User: The target is a bacterial protein containing an RNA polymerase alpha subunit C-terminal domain.

Target sequence: MNSAKEHILSGSSFKTVISPGIRKALVEFWGSEKIVEQPEILADLGPDSISRINRIGRKSLQQIALALDSFGYIDSSHLWLLKRNNGKN

Starting nanobody, numbered sequentially: QVQLVESGGGLVQVGGSLRLSCVVSGSYFEFFSIGWYRQAPGKRREMVADITANGTTNYAGSVKGRFTISRDNAKKTSYLQMNNVKPEDTGVYYCRLDARYSYWGQGTQVTVSS

Predicted complex (target, then binder):
């Protein structure tokens, strides 16, 4: 029902759900473990900013979006992944 | 809650210099790219410069070599150093935090006079 509740009960975290390769790429790019320990940062950055990382391709971005969705940081992985945040809207 | 406040605008003579500041609150500033835009009367808002979280800069051709963008993550502030200003640099200057949603400041007026 509530994916965030399921993760809390299981002891999973966003950091542990994403693959080690993605986690390493994110932490190395921003130079901080905060980027994976506080996933709301990634949700607010959006897919365009994250896709600028060379090692983050389409499949990796989809994994990030699904993890953000399952922990309740975004409403929909599909909608979040829509290319181009409308800068005015 | 993200807020951006520009300051440092004013009247400057052709060939002069001016430094703009943009203070960001309520965000993880150090993780986001930040940019400066400007809008002259009767024109569309245009990009002037941006700087990524890791310090990579980009400039509009019209300001390259004259303007320098920088950031101070400890102060959550971006600076735009404007040197050798020209009449066409006149306009309202806005800072923007490049996130899933664009966050804009209120703008600061720069007027270049001869």

Expert: All structures and binding outcomes here are computer predictions, not measurements.

User: The binder's Tyr28, in CDR1, touches the target's Glu40 and Ile41, hydrogen bonding to Glu40. Explain what Y28L does to binding.

Expert: It leaves predicted binding about unchanged, so the starting design remains the parent sequence. Leucine keeps only Ile41, suggesting that the Glu40 bond adds little here.

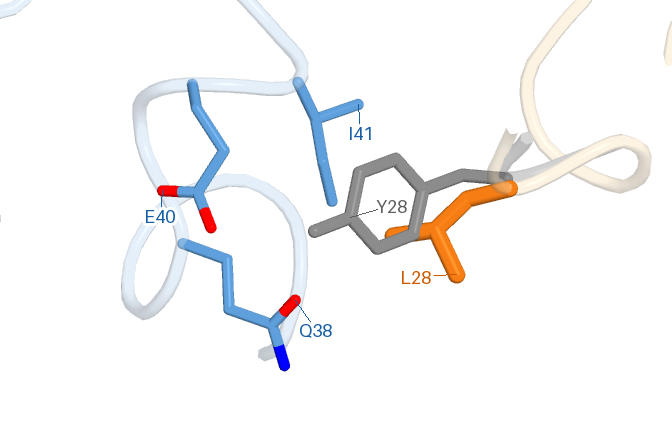
Y28L beside Gln38, Glu40 and Ile41, with the old side chain gray, the new one orange and target residues blue. Only one of the repeated predictions is pictured each time, with dashes for its possible hydrogen bonds; some don't hold up in repeat predictions, and the text doesn't count them.

User: In CDR2, Ala53 grazes the target's Trp30, and Asn54 its Phe29. Are A53F and N54W together bad news?

Expert: Yes, predicted binding suffers. Both new rings meet Phe29, and Phe53 also meets Trp30, but CDR3 loses hydrogen bonds to the target's Leu45 and Asn85 while gaining one to Asn86. The added bulk may shift the binder.

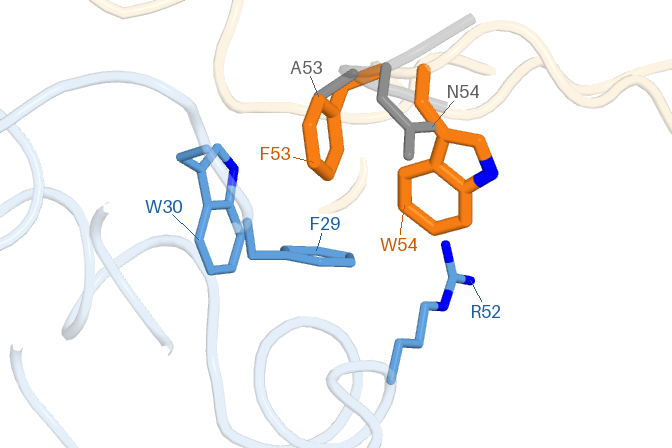
A53F and N54W near the target's Phe29 and Trp30.

User: In CDR1, Phe31 nestles among the target's Trp30, Ser32, Lys34, Ile35 and Ile41, while Phe32 touches Asp44 and Leu45. Would F31V with F32H likely compromise the hold?

Expert: Yes, severely, according to the prediction. No reliable pose emerges. Losing both phenyl rings probably removes much hydrophobic contact, though their effects cannot be separated.

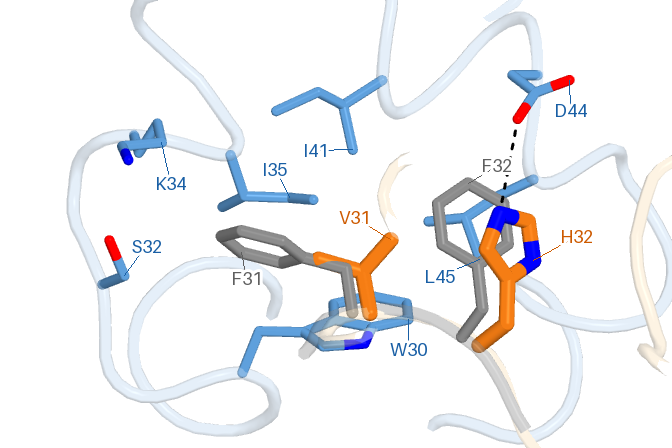
F31V and F32H with the target's Trp30, Ile41, Asp44 and Leu45.

User: In CDR3, Arg100 forms backbone hydrogen bonds with the target's Asp44 and Leu45 and touches Gly46 and Trp80. Ser102 touches Gly87. Good or bad for binding: R100A with S102D?

Expert: Good, as modelled, and this mutant becomes the parent sequence. Ala100 keeps the Asp44 bond, meets Lys83 and bonds through its backbone to Asn85, while Asp102 has no lasting partner. A smaller residue 100 may seat the loop better, or the more negative charge may suit the target's basic tail.

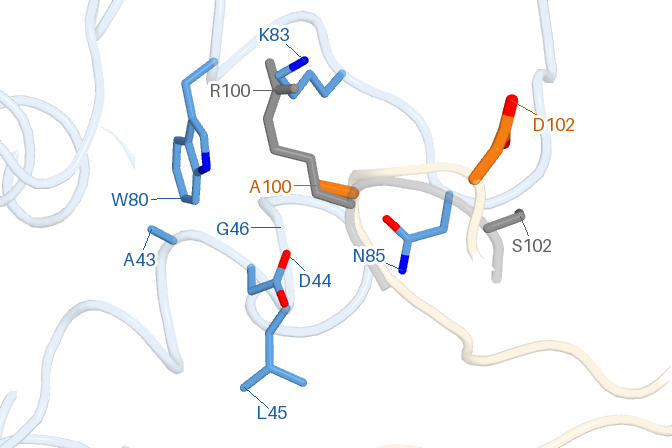
R100A and S102D near the target's Asp44, Trp80, Lys83 and Asn85.

User: Besides filling its pocket, the binder's Phe31 hydrogen bonds to the target's Trp30 through its backbone. Is F31P better, worse or the same as the parent sequence?

Expert: Far worse in the prediction, with no dependable placement. Proline lacks both the large ring and a backbone NH, and it may distort CDR1.

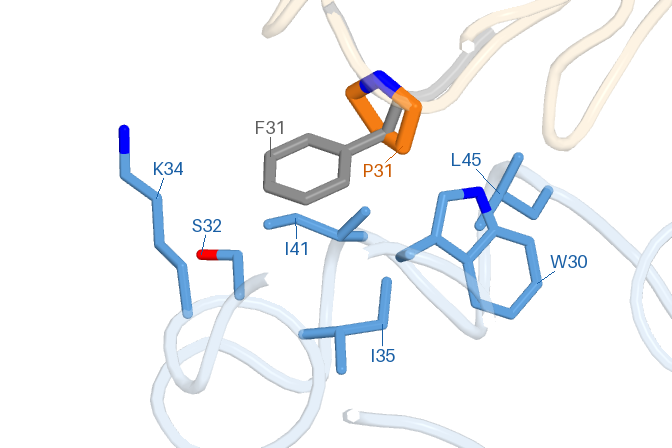
F31P overlaid on the parent's pose, near the target's Trp30, Ile35 and Ile41.

User: Tyr101 in CDR3 rests against the target's Asp44 and Lys83. Explain what Y101L does.

Expert: It greatly impairs predicted binding and leaves the pose uncertain. A branched, purely hydrophobic side chain may sit poorly beside these charged residues.

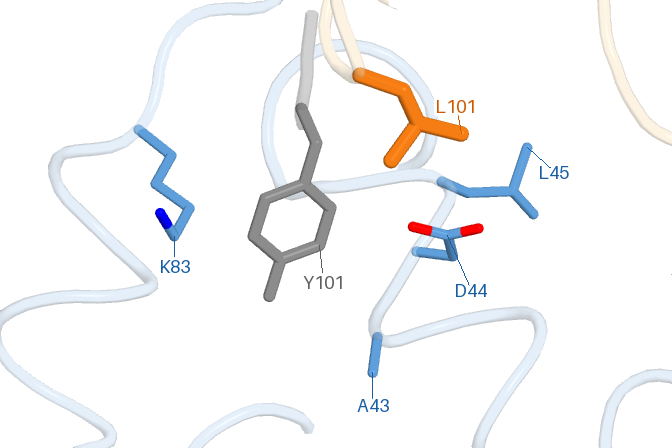
Y101L overlaid on the parent's pose, near the target's Asp44 and Lys83.

User: The binder's Phe32 lies against the target's Asp44 and Leu45. Is F32Y bad news?

Expert: No, predicted binding rises, and the mutation joins the parent sequence. Tyr32 keeps both contacts and adds a hydrogen bond to Asp44, while the binder's Tyr28 trades its Asp44 bond for Gln38 and Glu40. Tyrosine probably suits this spot by offering a ring to the leucine and a hydroxyl to the carboxylate.

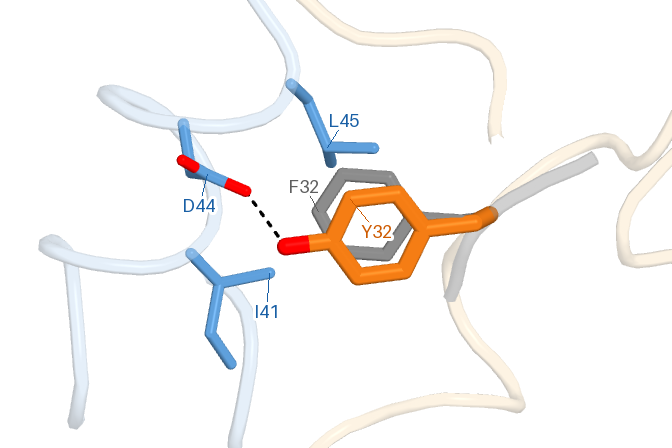
F32Y beside the target's Ile41, Asp44 and Leu45.

User: Would Y32D, replacing that tyrosine against the target's Asp44 and Leu45, likely compromise the hold?

Expert: Yes, the predicted hold weakens sharply, and no convincing complex forms. Aspartate removes the ring and probably repels Asp44.

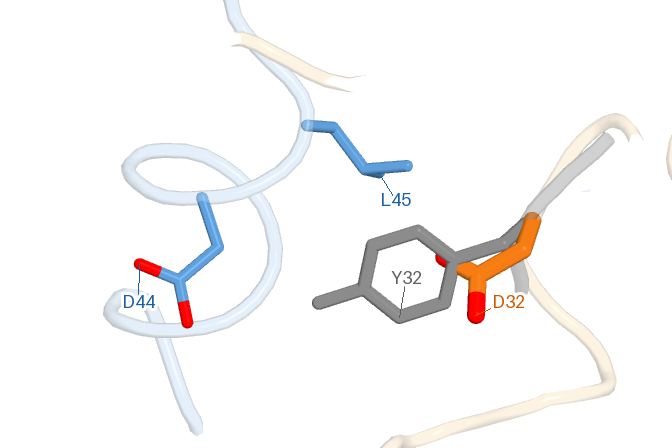
Y32D with the target's Asp44 and Leu45.

User: Phe31 occupies the target's Trp30 pocket, and Tyr101 touches its Asp44 and Lys83. Good or bad: F31M with Y101R?

Expert: Bad for predicted binding. Met31 retains Trp30, Lys34 and Ile41 but loses Ser32 and Ile35, and Arg101 only brushes Asp44. A new bond from the binder's Ser33 to Arg52 does not compensate. Methionine may underfill the pocket, though either mutation could contribute.

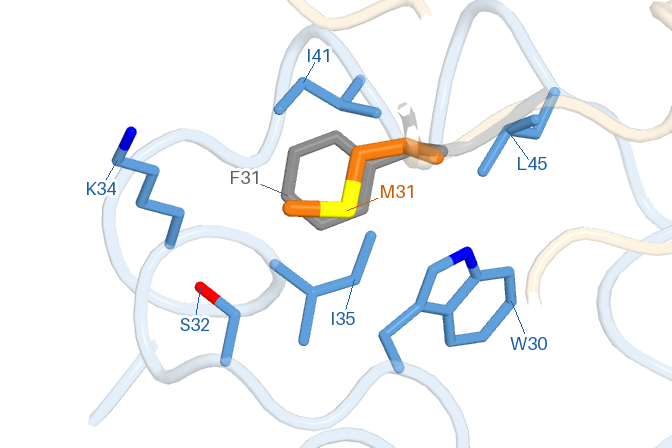
F31M among the target's Trp30, Lys34, Ile35 and Ile41.

User: Tyr32 still bonds to the target's Asp44 and covers Leu45. Is Y32A better, worse or the same?

Expert: Much worse, as computed. Alanine scarcely reaches Leu45, and the binder's Tyr28 loses Gln38 and Glu40. The ring probably helps position its CDR1 neighbors as well as making its own contacts.

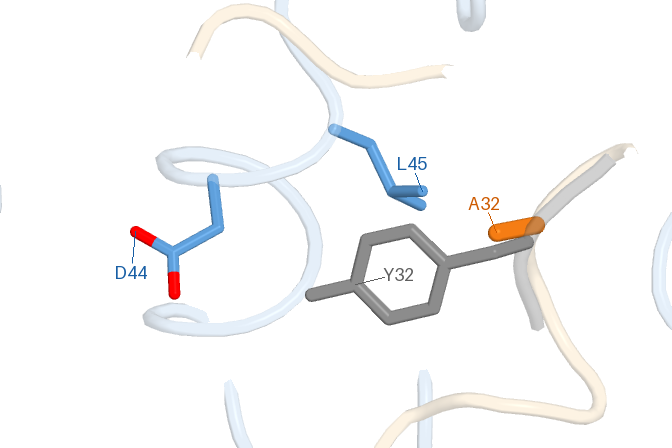
Y32A beside the target's Asp44 and Leu45.

User: The binder's Ile34, in CDR1, has no consistent target contact, while Tyr101 touches Asp44 and Lys83. Explain what I34V with Y101R does.

Expert: The pair enhances predicted binding, and both mutations enter the parent sequence. The contacts do not explain why: Val34 stays off the target, Arg101 just skims Asp44, and the binder's Tyr28 loses its Glu40 bond. Neither mutation earns credit alone, but arginine's tolerance here points toward F31M as the earlier pair's problem.

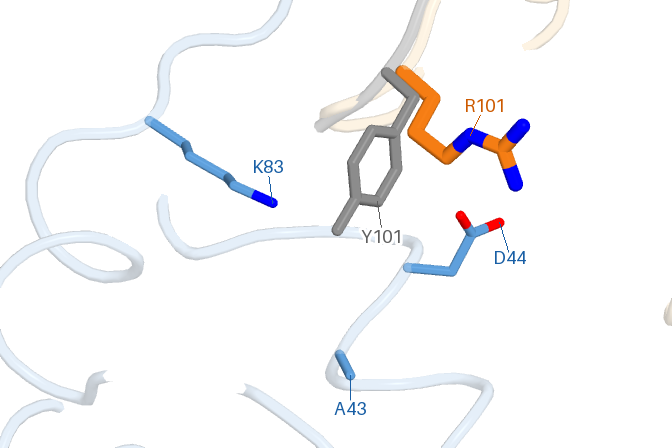
Y101R near the target's Ala43, Asp44 and Lys83.

User: Y32F removes the hydroxyl that bonds to the target's Asp44. Is that bad news in this parent sequence?

Expert: Yes, predicted binding drops. The ring still meets Asp44 and Leu45, but the bond is gone, and the binder's Tyr28 moves from Gln38 to Glu40. This reversal supports a real role for the hydroxyl in the model.

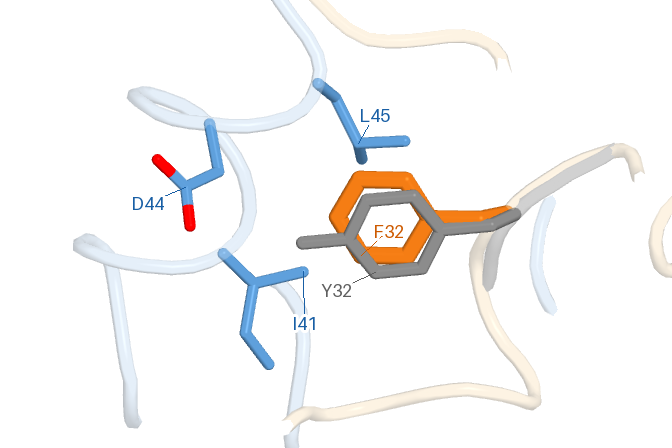
Y32F with the target's Ile41, Asp44 and Leu45.

User: Would Y32K, replacing the same tyrosine beside the target's Asp44 and Leu45, likely compromise the hold?

Expert: Yes, a large loss is expected. Lys32 forms a salt bridge with Asp44 but gives up Leu45, and the binder's contacts with Gln38 and Asn85 diminish. Charge pairing apparently cannot replace the ring.

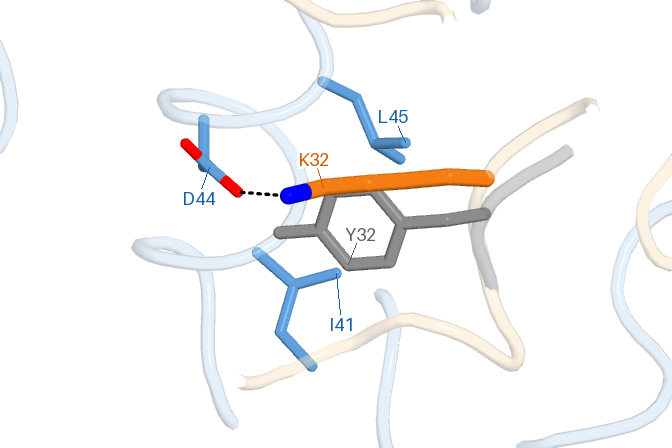
Y32K beside the target's Asp44 and Leu45.

User: Glu30 in CDR1 lightly touches the target's Lys34, as Arg101 does Asp44. Good or bad: E30F with R101W?

Expert: Very bad in the prediction, with no trustworthy pose. Two bulky rings replace charged residues near opposite charges, so crowding or lost attraction could be responsible.

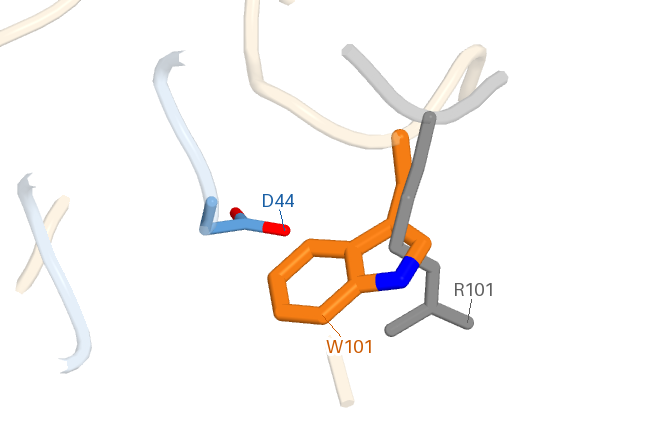
R101W overlaid on the parent's pose, near the target's Asp44.

User: In CDR3, Asp98 makes a salt bridge with the target's Arg52 and a hydrogen bond with Asn85, while Tyr103 bonds to Asp44. Is D98E with Y103H better, worse or the same?

Expert: Worse, as modelled. His103 preserves the Asp44 bond, whereas Glu98 loses both its bonds and only grazes those partners. Glutamate's extra length is the likelier cause, though it is not isolated.

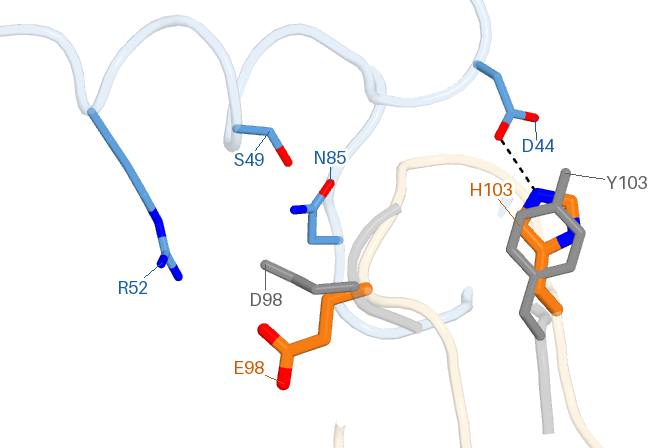
D98E and Y103H with the target's Asp44, Arg52 and Asn85.

User: Phe31 still fills the pocket between the target's Trp30 and Ile41. Explain what F31P does in the current parent sequence.

Expert: It again impairs predicted binding heavily. This time a pose emerges: proline touches Trp30 and Ile41 but loses the backbone bond, along with Ser32, Lys34 and Ile35. The intervening gains apparently cannot replace this anchor.

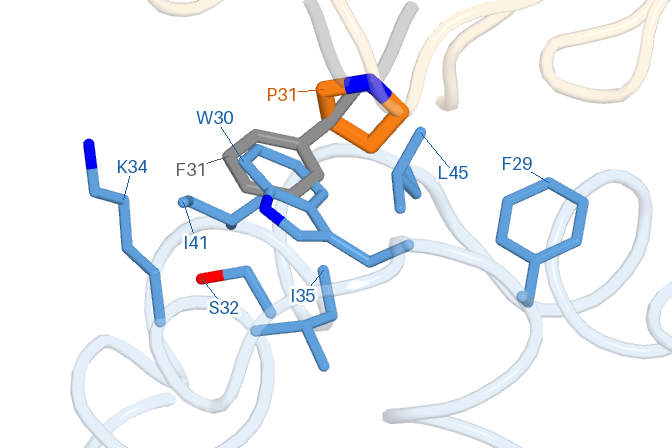
F31P among the target's Trp30, Lys34, Ile35 and Ile41.

User: The binder's Ala100 touches the target's Lys83, and its backbone bonds to Asp44, Leu45 and Asn85. Is A100W bad news?

Expert: Yes, predicted binding falls. Tryptophan keeps the Asp44 and Leu45 bonds and reaches Gly46 and Trp80, but both it and the binder's Asp98 lose Asn85. As with arginine, bulk here may keep the loop from engaging that residue.

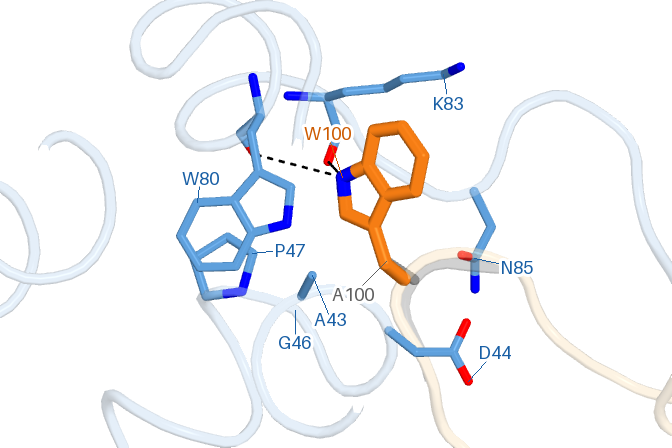
A100W near the target's Gly46, Trp80, Lys83 and Asn85.

User: Which design is best overall?

Expert: The one carrying F32Y, I34V, R100A, Y101R and S102D. It is predicted to bind far better than the start, with a confidently modelled interface.

Final sequence: QVQLVESGGGLVQVGGSLRLSCVVSGSYFEFYSVGWYRQAPGKRREMVADITANGTTNYAGSVKGRFTISRDNAKKTSYLQMNNVKPEDTGVYYCRLDAARDYWGQGTQVTVSS

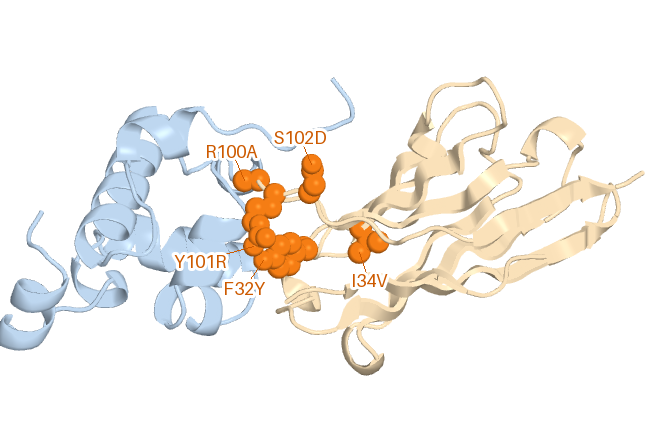
The final complex, with the target pale blue, the binder pale orange and the mutated side chains as orange spheres.

User: What does this target want from a binder?

Expert: The predictions favor two aromatic anchors in CDR1: Phe31 in the pocket around the target's Trp30, Ile35 and Ile41, and Tyr32 covering Leu45 while bonding to Asp44. In CDR3, they favor a short acid at 98 for Arg52 and Asn85, a small residue at 100 whose backbone pairs with Asp44 and Leu45, and a side chain at 103 that can hydrogen bond to Asp44. Position 101 accepts tyrosine or arginine, and 28 tolerates leucine in the starting design.

They disfavor proline at 31, small or charged residues at 32, tryptophan at 100, leucine at 101, and paired bulky rings at 53 and 54 or at 30 and 101.